Designing a nanobody against a PqqD family protein

How does a binder grip a surface where acidic side chains lie among hydrophobic ones? Covering a glutamate costs it some of its surrounding water, so a binder generally has to offer the charged tip a polar partner or leave it exposed while lying against the carbon stem. That is the problem at this largely helical site on a PqqD family protein from Erythrobacteraceae.

Target sequence: MTQAKEMQQIFAPADDVLMSDAGELKVLMSMQQGHFVELNATGRAIWERLDGMATLAAIAADLQDVYDIPPEQCEAEVLEFVGNLREHRLVEPRD

Starting nanobody: EVQLQASGGGLVQPGGSLRLSCAASGITVSSYAMSWYRQAPGKQREVVATIYTSGVALYQDSVEGRFTISRDMAKNTVYLQMNSLKPEDTAVYFCNAHPIGIANENYWGQGTQVTVSS

Backbone model:
């Protein structure tokens, strides 16, 4: 599967996710699964844009502009991070 | 528990080659972003190469074209093939596994020394 096809996907937070702050870090917890992740700055930046409406491509394009990140790196890290969140059942695909 | 065992360092002449290995246990290397870092004496640790779970590999500019990161899923091992070695590549090399964007999983191996000297 090509990275381009995966970048057309849209995700939103799962319905049962609890969000909390731990200092500078954002903590996400699945209320049904009982596990949590702490987001670093990269994860927080991507998470804030997962709104159930933007494609991963659109999110990566925005992050490239805001943070002046090379396109290939930004796309790889967006896709990787969303995959990590799916592993923890913290996001759901839309459409 | 997660363990990353780095090996393959040594003394080599300029222009020579080495292959570093990072054998993982407690995780599957295809499920994490896997990176090689290096640290020269008195310098900050810097990323050299990363292979993402997708298989995409990215390199520091100074090593692109000379170094190749790869994975062997059957051996649960990540490699760094280092060709055309230069004295400035001399450093302790470290293997790292972490999920991108997540702060509470970050695993480091022990360092392996690479010395490039005439």
């Amino acid at each position: 599967m090509t990275q381009a096809k995966e970048m057309q996907q849209i995700f939103a937070p799962a319905d049962d996710v609890l969000m909390s702050d731990a200092g500078e870090l954002k903590v996400l917890m699945s209320m049904q699964q009982g596990h949590f992740v702490e987001l670093n700055a990269t994860g927080r930046a991507i998470w804030e844009r997962l709104d159930g409406m933007a494609t991963l491509a659109a999110i990566a394009a925005d992050l490239q502009d805001v943070y002046d990140i090379p396109p290939e790196q930004c796309e790889a890290e967006v896709l990787e991070f969303v995959g990590n969140l799916r592993e923890h059942r913290l996001v759901e695909p839309r459409d | 528990e997660v363990q990353l065992q780095a090996s393959g360092g040594g003394l080599v002449q300029p222009g020579g080659s080495l292959r570093l290995s990072c054998a993982a246990s407690g995780i599957t290397v295809s499920s994490y972003a896997m990176s090689w870092y290096r640290q020269a004496p008195g310098k900050q640790r810097e990323v050299v190469a990363t292979i993402y779970t997708s298989g995409v590999a990215l390199y520091q500019d100074s090593v692109e074209g000379r170094f190749t990161i790869s994975r062997d899923m059957a051996k649960n091992t990540v490699y760094l093939q280092m060709n055309s070695l230069k004295p400035e590549d001399t450093a302790v090399y470290f293997c790292n596994a972490h999920p991108i964007g997540i702060a509470n999983e970050n695993y480091w191996g022990q360092g392996t020394q690479v010395t490039v000297s005439s």

All complexes here are computed models, and the binding outcomes are predicted from them rather than measured. Numbering runs sequentially along each chain, without an antibody scheme.

At the start, the binder's CDR2 loop lays Y52, T53 and L58 along the target helix bearing E72, Q73, A76, E77 and E80. From CDR1, the backbone of A33 hydrogen-bonds to target E80. In CDR3, I100 meets the same helix, while G101 through N104 follow target V37, E38 and N40. Each variant makes replacements in the best binder so far, called the parent.

1. I100F with G101H is predicted to weaken binding greatly. In the parent, I100 rests against target E77 and E80, and G101 shares a backbone hydrogen bond with target N40. The variant has no reliable pose, so its contacts are unknown. Either new ring might crowd this close approach.

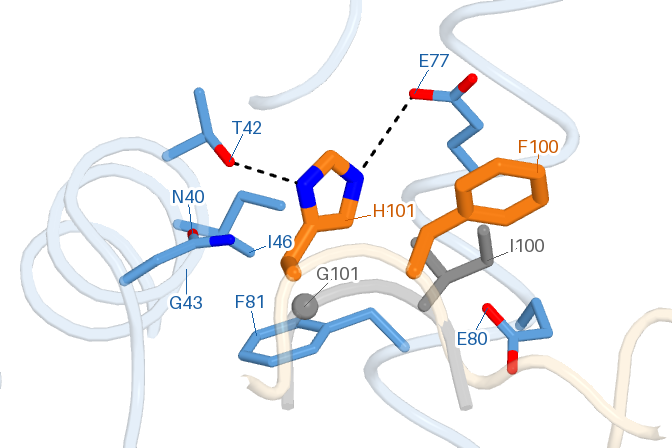
Binder replacements I100F and G101H, with old side chains in gray and new ones in orange, near target N40, E77, E80 and F81 in blue. Here and below, any dashes link polar atoms that lie close in one sampled model; the text counts only contacts that most of the models share.

2. Y52I with P99A is expected to hurt badly. Binder Y52 spreads over target A76, E77 and E80 and hydrogen-bonds to E77, whereas P99 only grazes target N84. Isoleucine lacks both the ring and the hydroxyl, a plausible cost, but the variant cannot be placed with confidence.

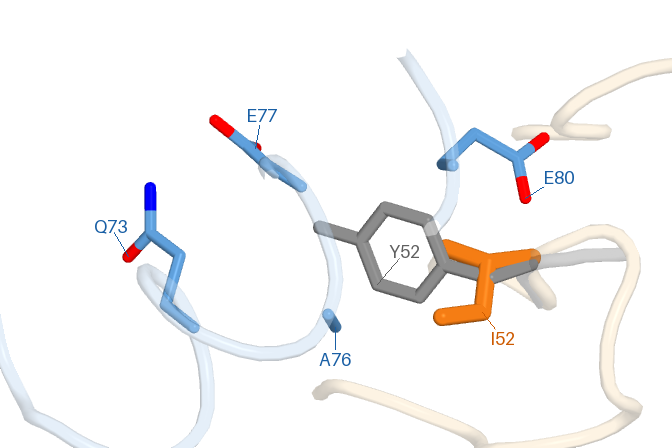
Y52I laid onto the parent's pose, beside target Q73, A76, E77 and E80.

3. Pairing I100F with I102V is predicted to diminish binding sharply. The parent's I102 leans on target V37, and valine would shorten its reach, though no dependable pose shows this. Both variants containing F100 fare poorly, which suggests that the ring is too bulky without isolating its effect.

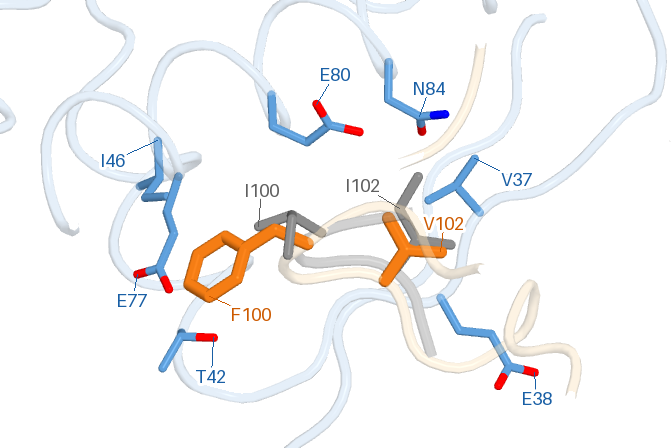
I100F and I102V with target V37, E38, E77, E80 and N84.

4. For G101A with I102L, binding is predicted to weaken severely. It is unclear whether the parent's contacts with target N40 and V37 survive, as the modeled placement is uncertain. Glycine permits backbone angles that other residues resist, so even alanine could disturb the loop, as could the different branching of leucine.

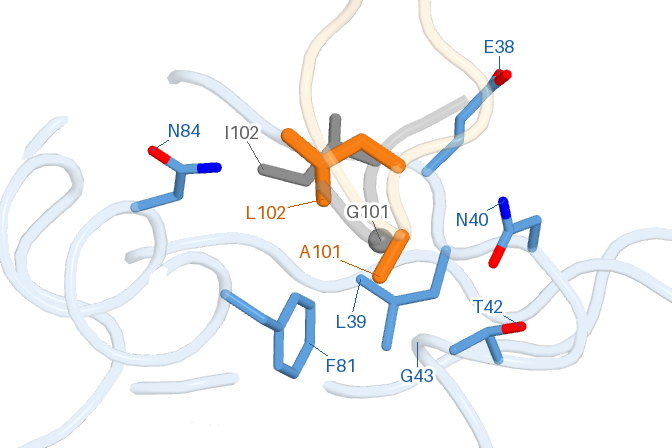
G101A and I102L near target E38, L39, N40 and F81.

5. A33H plus N104L is expected to hurt greatly. In the parent, A33 sits by target E80, and N104 lies against target V37 and E38, hydrogen-bonding to the E38 backbone. Histidine adds bulk and leucine removes a polar amide. Either could matter, but there is no trustworthy pose to consult.

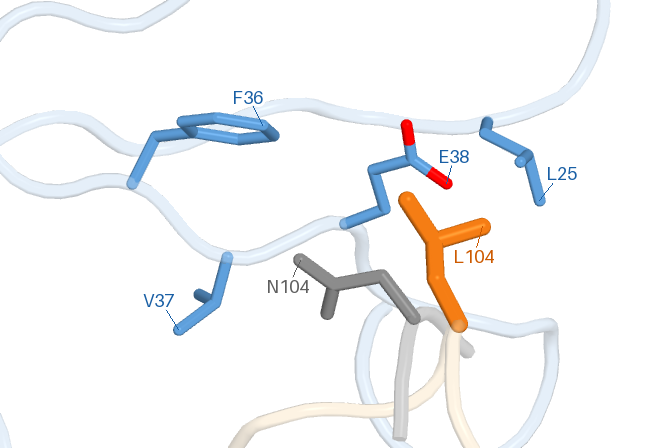
N104L overlaid on the parent's pose, with target L25, F36, V37 and E38.

6. V56I with P99L is predicted to strengthen binding. Binder position 56 only brushes target Q3 and E72, before and after. The clearer change is in CDR3, where L99 settles against target N84, which proline hardly reached. That added packing may explain the gain, although the replacements are not tested separately. Both carry forward into the new parent.

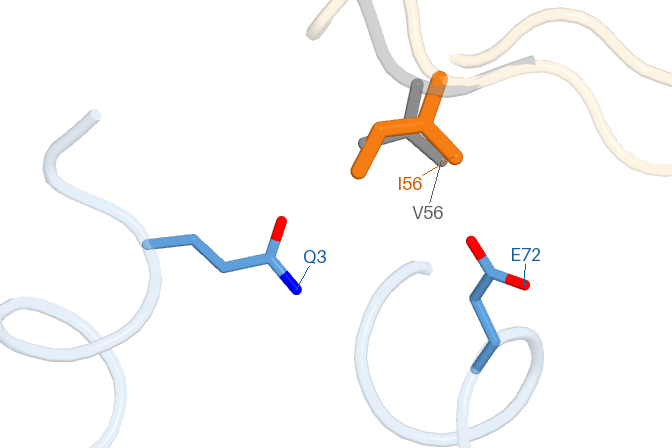
V56I beside target Q3 and E72.

7. Together, I100V and G101I are predicted to diminish binding greatly. Valine trims the side chain facing target E77 and E80, while isoleucine puts a branched group where the binder backbone meets target N40. No convincing pose emerges. Every replacement of G101 so far accompanies a large loss, consistent with a need for glycine.

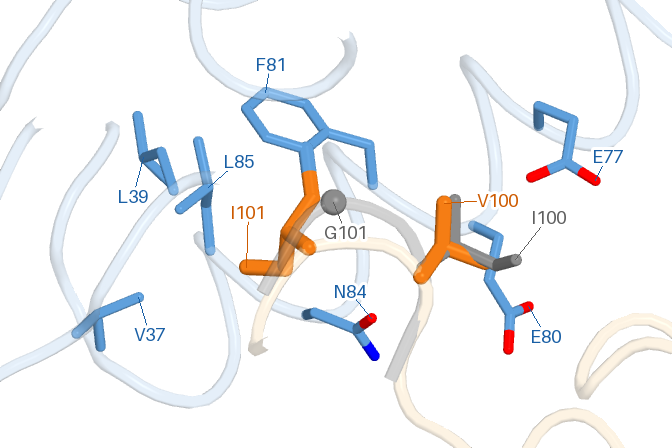
I100V and G101I among target V37, L39, E77, E80, F81 and N84.

8. L58R with N104R is expected to hurt. The arginines form salt bridges, R58 with target E72 and R104 with target E38. In exchange, the binder gives up L58's packing on target E72 and Q73, along with N104's packing on E38 and its hydrogen bond to that residue's backbone. Charge pairs compete with water and may not repay the lost fit.

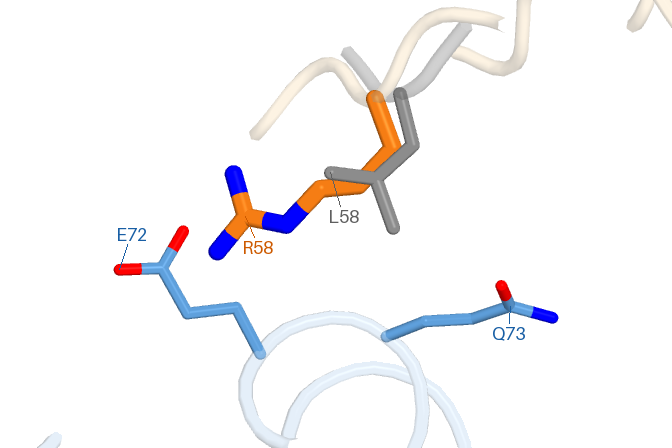
L58R next to target E72 and Q73.

9. A33N and I100Q together are predicted to weaken binding sharply. Both original side chains are nonpolar and lie near target E80, with I100 also covering target E77. Amides could be costly to bury here without well-placed partners, but the variant's pose is too uncertain to confirm this.

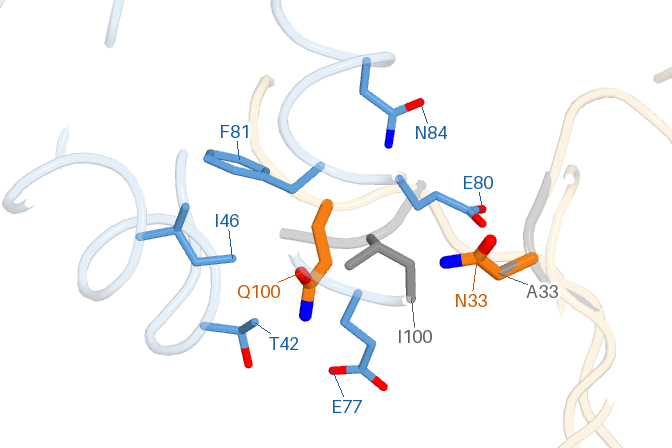
A33N and I100Q superimposed on the parent's pose, near target E77, E80, F81 and N84.

10. Y32L with T53S is predicted to diminish binding. Binder S53 preserves threonine's backbone and side-chain hydrogen bonds to target E80 but, lacking the methyl group, loses the packing. Binder position 32 skims E80 in either form. The cost could come from that lost packing or from a role of Y32 in shaping CDR1.

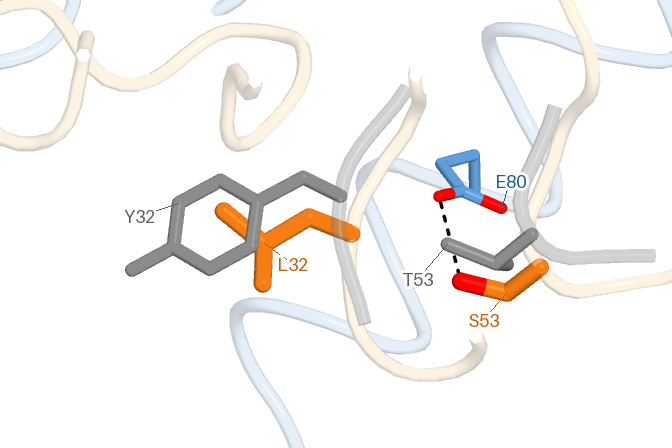
Y32L and T53S around target E80.

11. I100V with E105S is predicted to boost binding. V100 retains the packing on target E77 and E80 and the backbone hydrogen bond to target N84, and now also meets target F81. Binder position 105 has no lasting contact either way. The smaller valine may seat better, while removing a negative charge may ease the approach to an acidic surface. Elsewhere, binder I56 comes to rest on target Q3, and binder A33 loses its bond to E80. Binder N104 trades its packing and its bond to the backbone of target E38 for a hydrogen bond to that side chain. This variant becomes the parent.

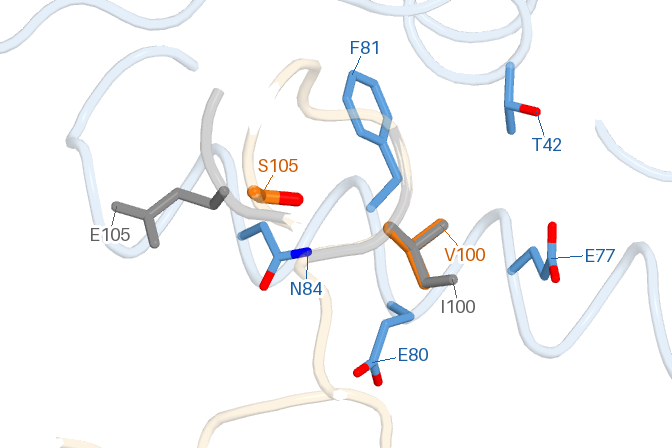
I100V and E105S with target T42, E77, E80, F81 and N84.

12. I56V with L58I is expected to leave binding about the same. Binder position 56 shifts from target Q3 to target E72 and A76, I58 covers target E72 and Q73 as leucine did, and binder A33 regains its backbone bond to target E80. This edge seems to accept similar aliphatic shapes. The parent is kept.

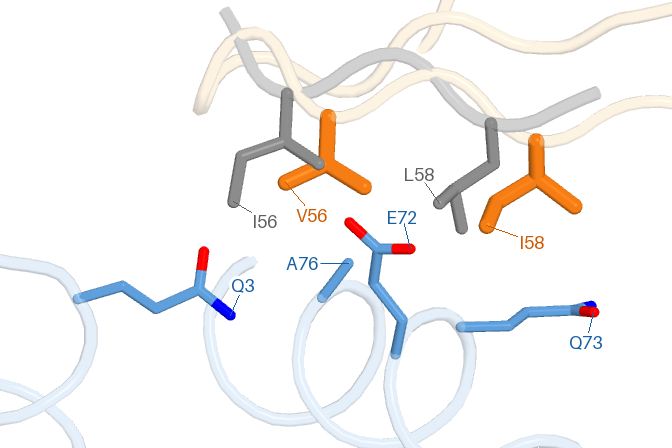
I56V and L58I beside target Q3, E72, Q73 and A76.

13. Combining Y52I with S54G is expected to hurt severely. Binder S54 has only a glancing contact with target E80, while Y52 lies broadly across the helix and bonds to target E77. The variant yields no reliable pose. Another large loss involving Y52I points toward the tyrosine, although glycine could also loosen CDR2.

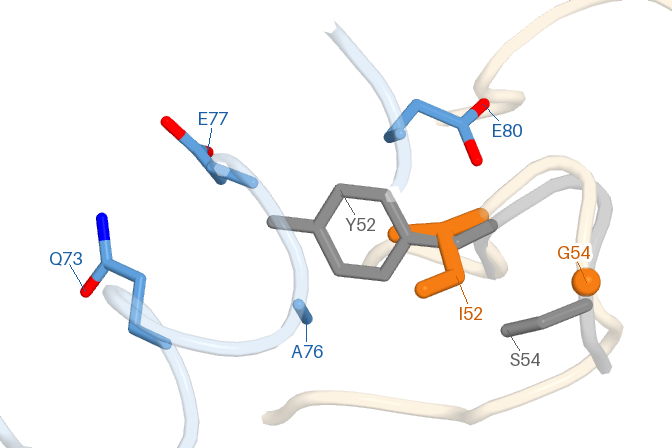
Y52I and S54G laid onto the parent's pose, with target Q73, A76, E77 and E80.

14. L58Y with V100I is predicted to weaken binding. Y58 keeps contact with target Q73 but lies against target P70 instead of E72. Restoring I100 removes the contact with target F81, which supports the idea that valine fits better, though the tyrosine may share responsibility.

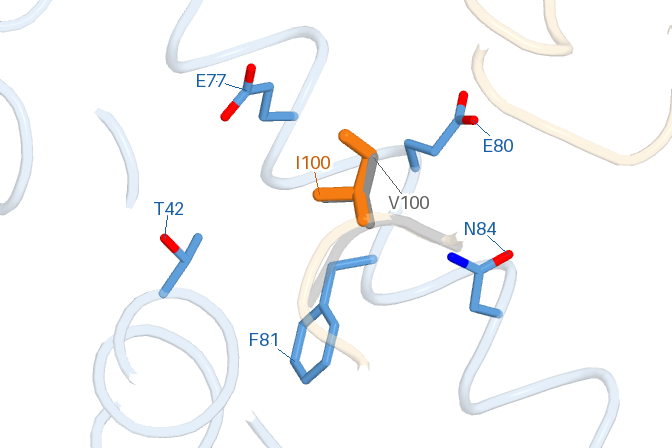
V100I near target T42, E77, E80, F81 and N84.

15. With A33S and V100A, binding is predicted to diminish greatly. S33 gains a hydrogen bond to target E80. A100 still touches target E77 and E80 but loses target F81, and its backbone bond moves from target N84 to E80. Alanine may be too small to hold CDR3 in place, and the serine's new bond does not rescue the pair.

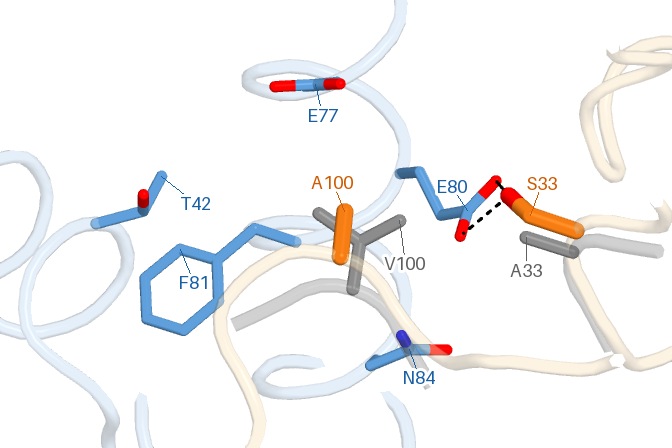
A33S and V100A with target E77, E80, F81 and N84.

16. L99I plus N104D is expected to hurt. I99 scarcely reaches target N84, where leucine packed, and neighboring binder V100 loses its backbone bond to that residue. D104 puts a negative charge beside target E38, where asparagine offered a hydrogen bond. Looser packing and repulsion are both plausible causes.

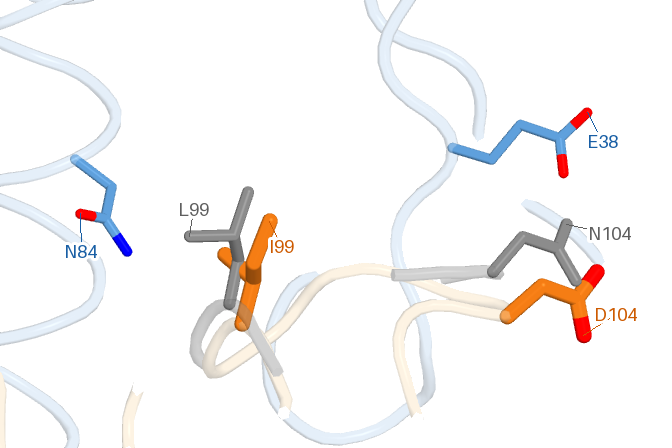
L99I and N104D with target E38 and N84.

17. T53S with I56T is predicted to leave binding essentially unchanged. S53 again keeps the hydrogen bonds to target E80 without the packing, and T56 hydrogen-bonds to target Q3 instead of resting against it. Either the methyl group of T53 matters little or the new bond offsets its loss. Neither replacement is carried forward.

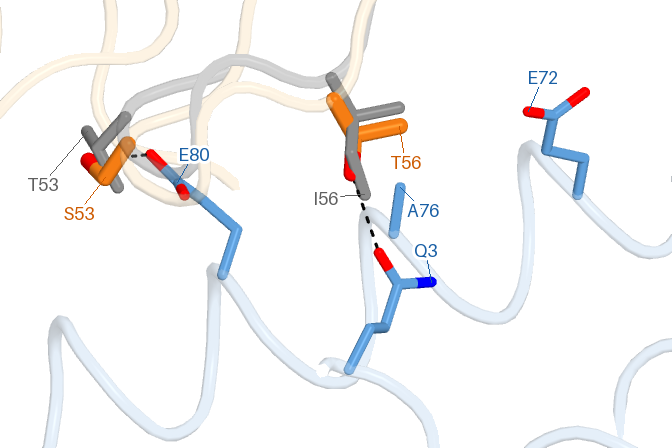
T53S and I56T near target Q3, E72, A76 and E80.

The best design overall is variant 11, which carries V56I, P99L, I100V and E105S. It is predicted to bind far more strongly than the starting nanobody, and its interface is modeled with confidence.

Final sequence: EVQLQASGGGLVQPGGSLRLSCAASGITVSSYAMSWYRQAPGKQREVVATIYTSGIALYQDSVEGRFTISRDMAKNTVYLQMNSLKPEDTAVYFCNAHLVGIANSNYWGQGTQVTVSS

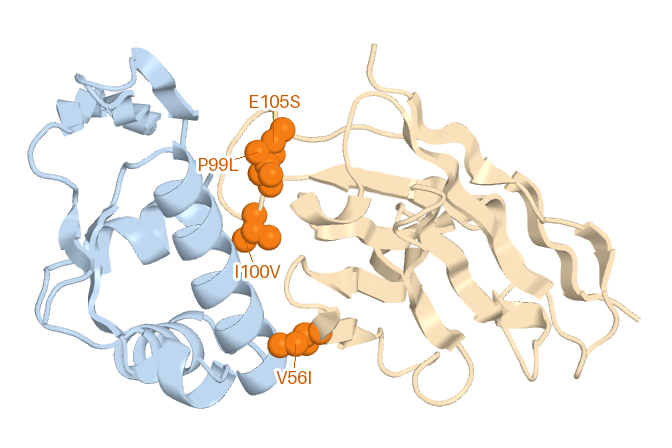
The final complex, with the target in pale blue, the binder in pale orange and the side chains that differ from the start as orange spheres.

The predictions favor a binder that covers the target's acidic helix with well-fitted, uncharged side chains and supplies neutral hydrogen-bond partners. Because the replacements come in pairs, each preference is an inference. In CDR2, the favored pattern is tyrosine at 52 across target A76, E77 and E80, a small hydroxyl-bearing residue at 53 for E80, and leucine or isoleucine at 58 against target E72 and Q73. Binder position 56 appears more tolerant, accepting isoleucine, valine or threonine.

In CDR3, the models favor leucine at 99 against target N84, valine at 100 reaching target F81, and glycine at 101 for the backbone bond to target N40. Binder I102 covers target V37 and F81, while the binder's A103 backbone and neutral N104 amide engage target E38. Serine at binder position 105 accompanies a gain without a steady contact. The predictions argue against removing the binder's ring at 52, placing aromatic, polar or very small residues at 100, adding a side chain at 101, putting an acid at 104, or trading close packing for salt bridges simply because the target is acidic.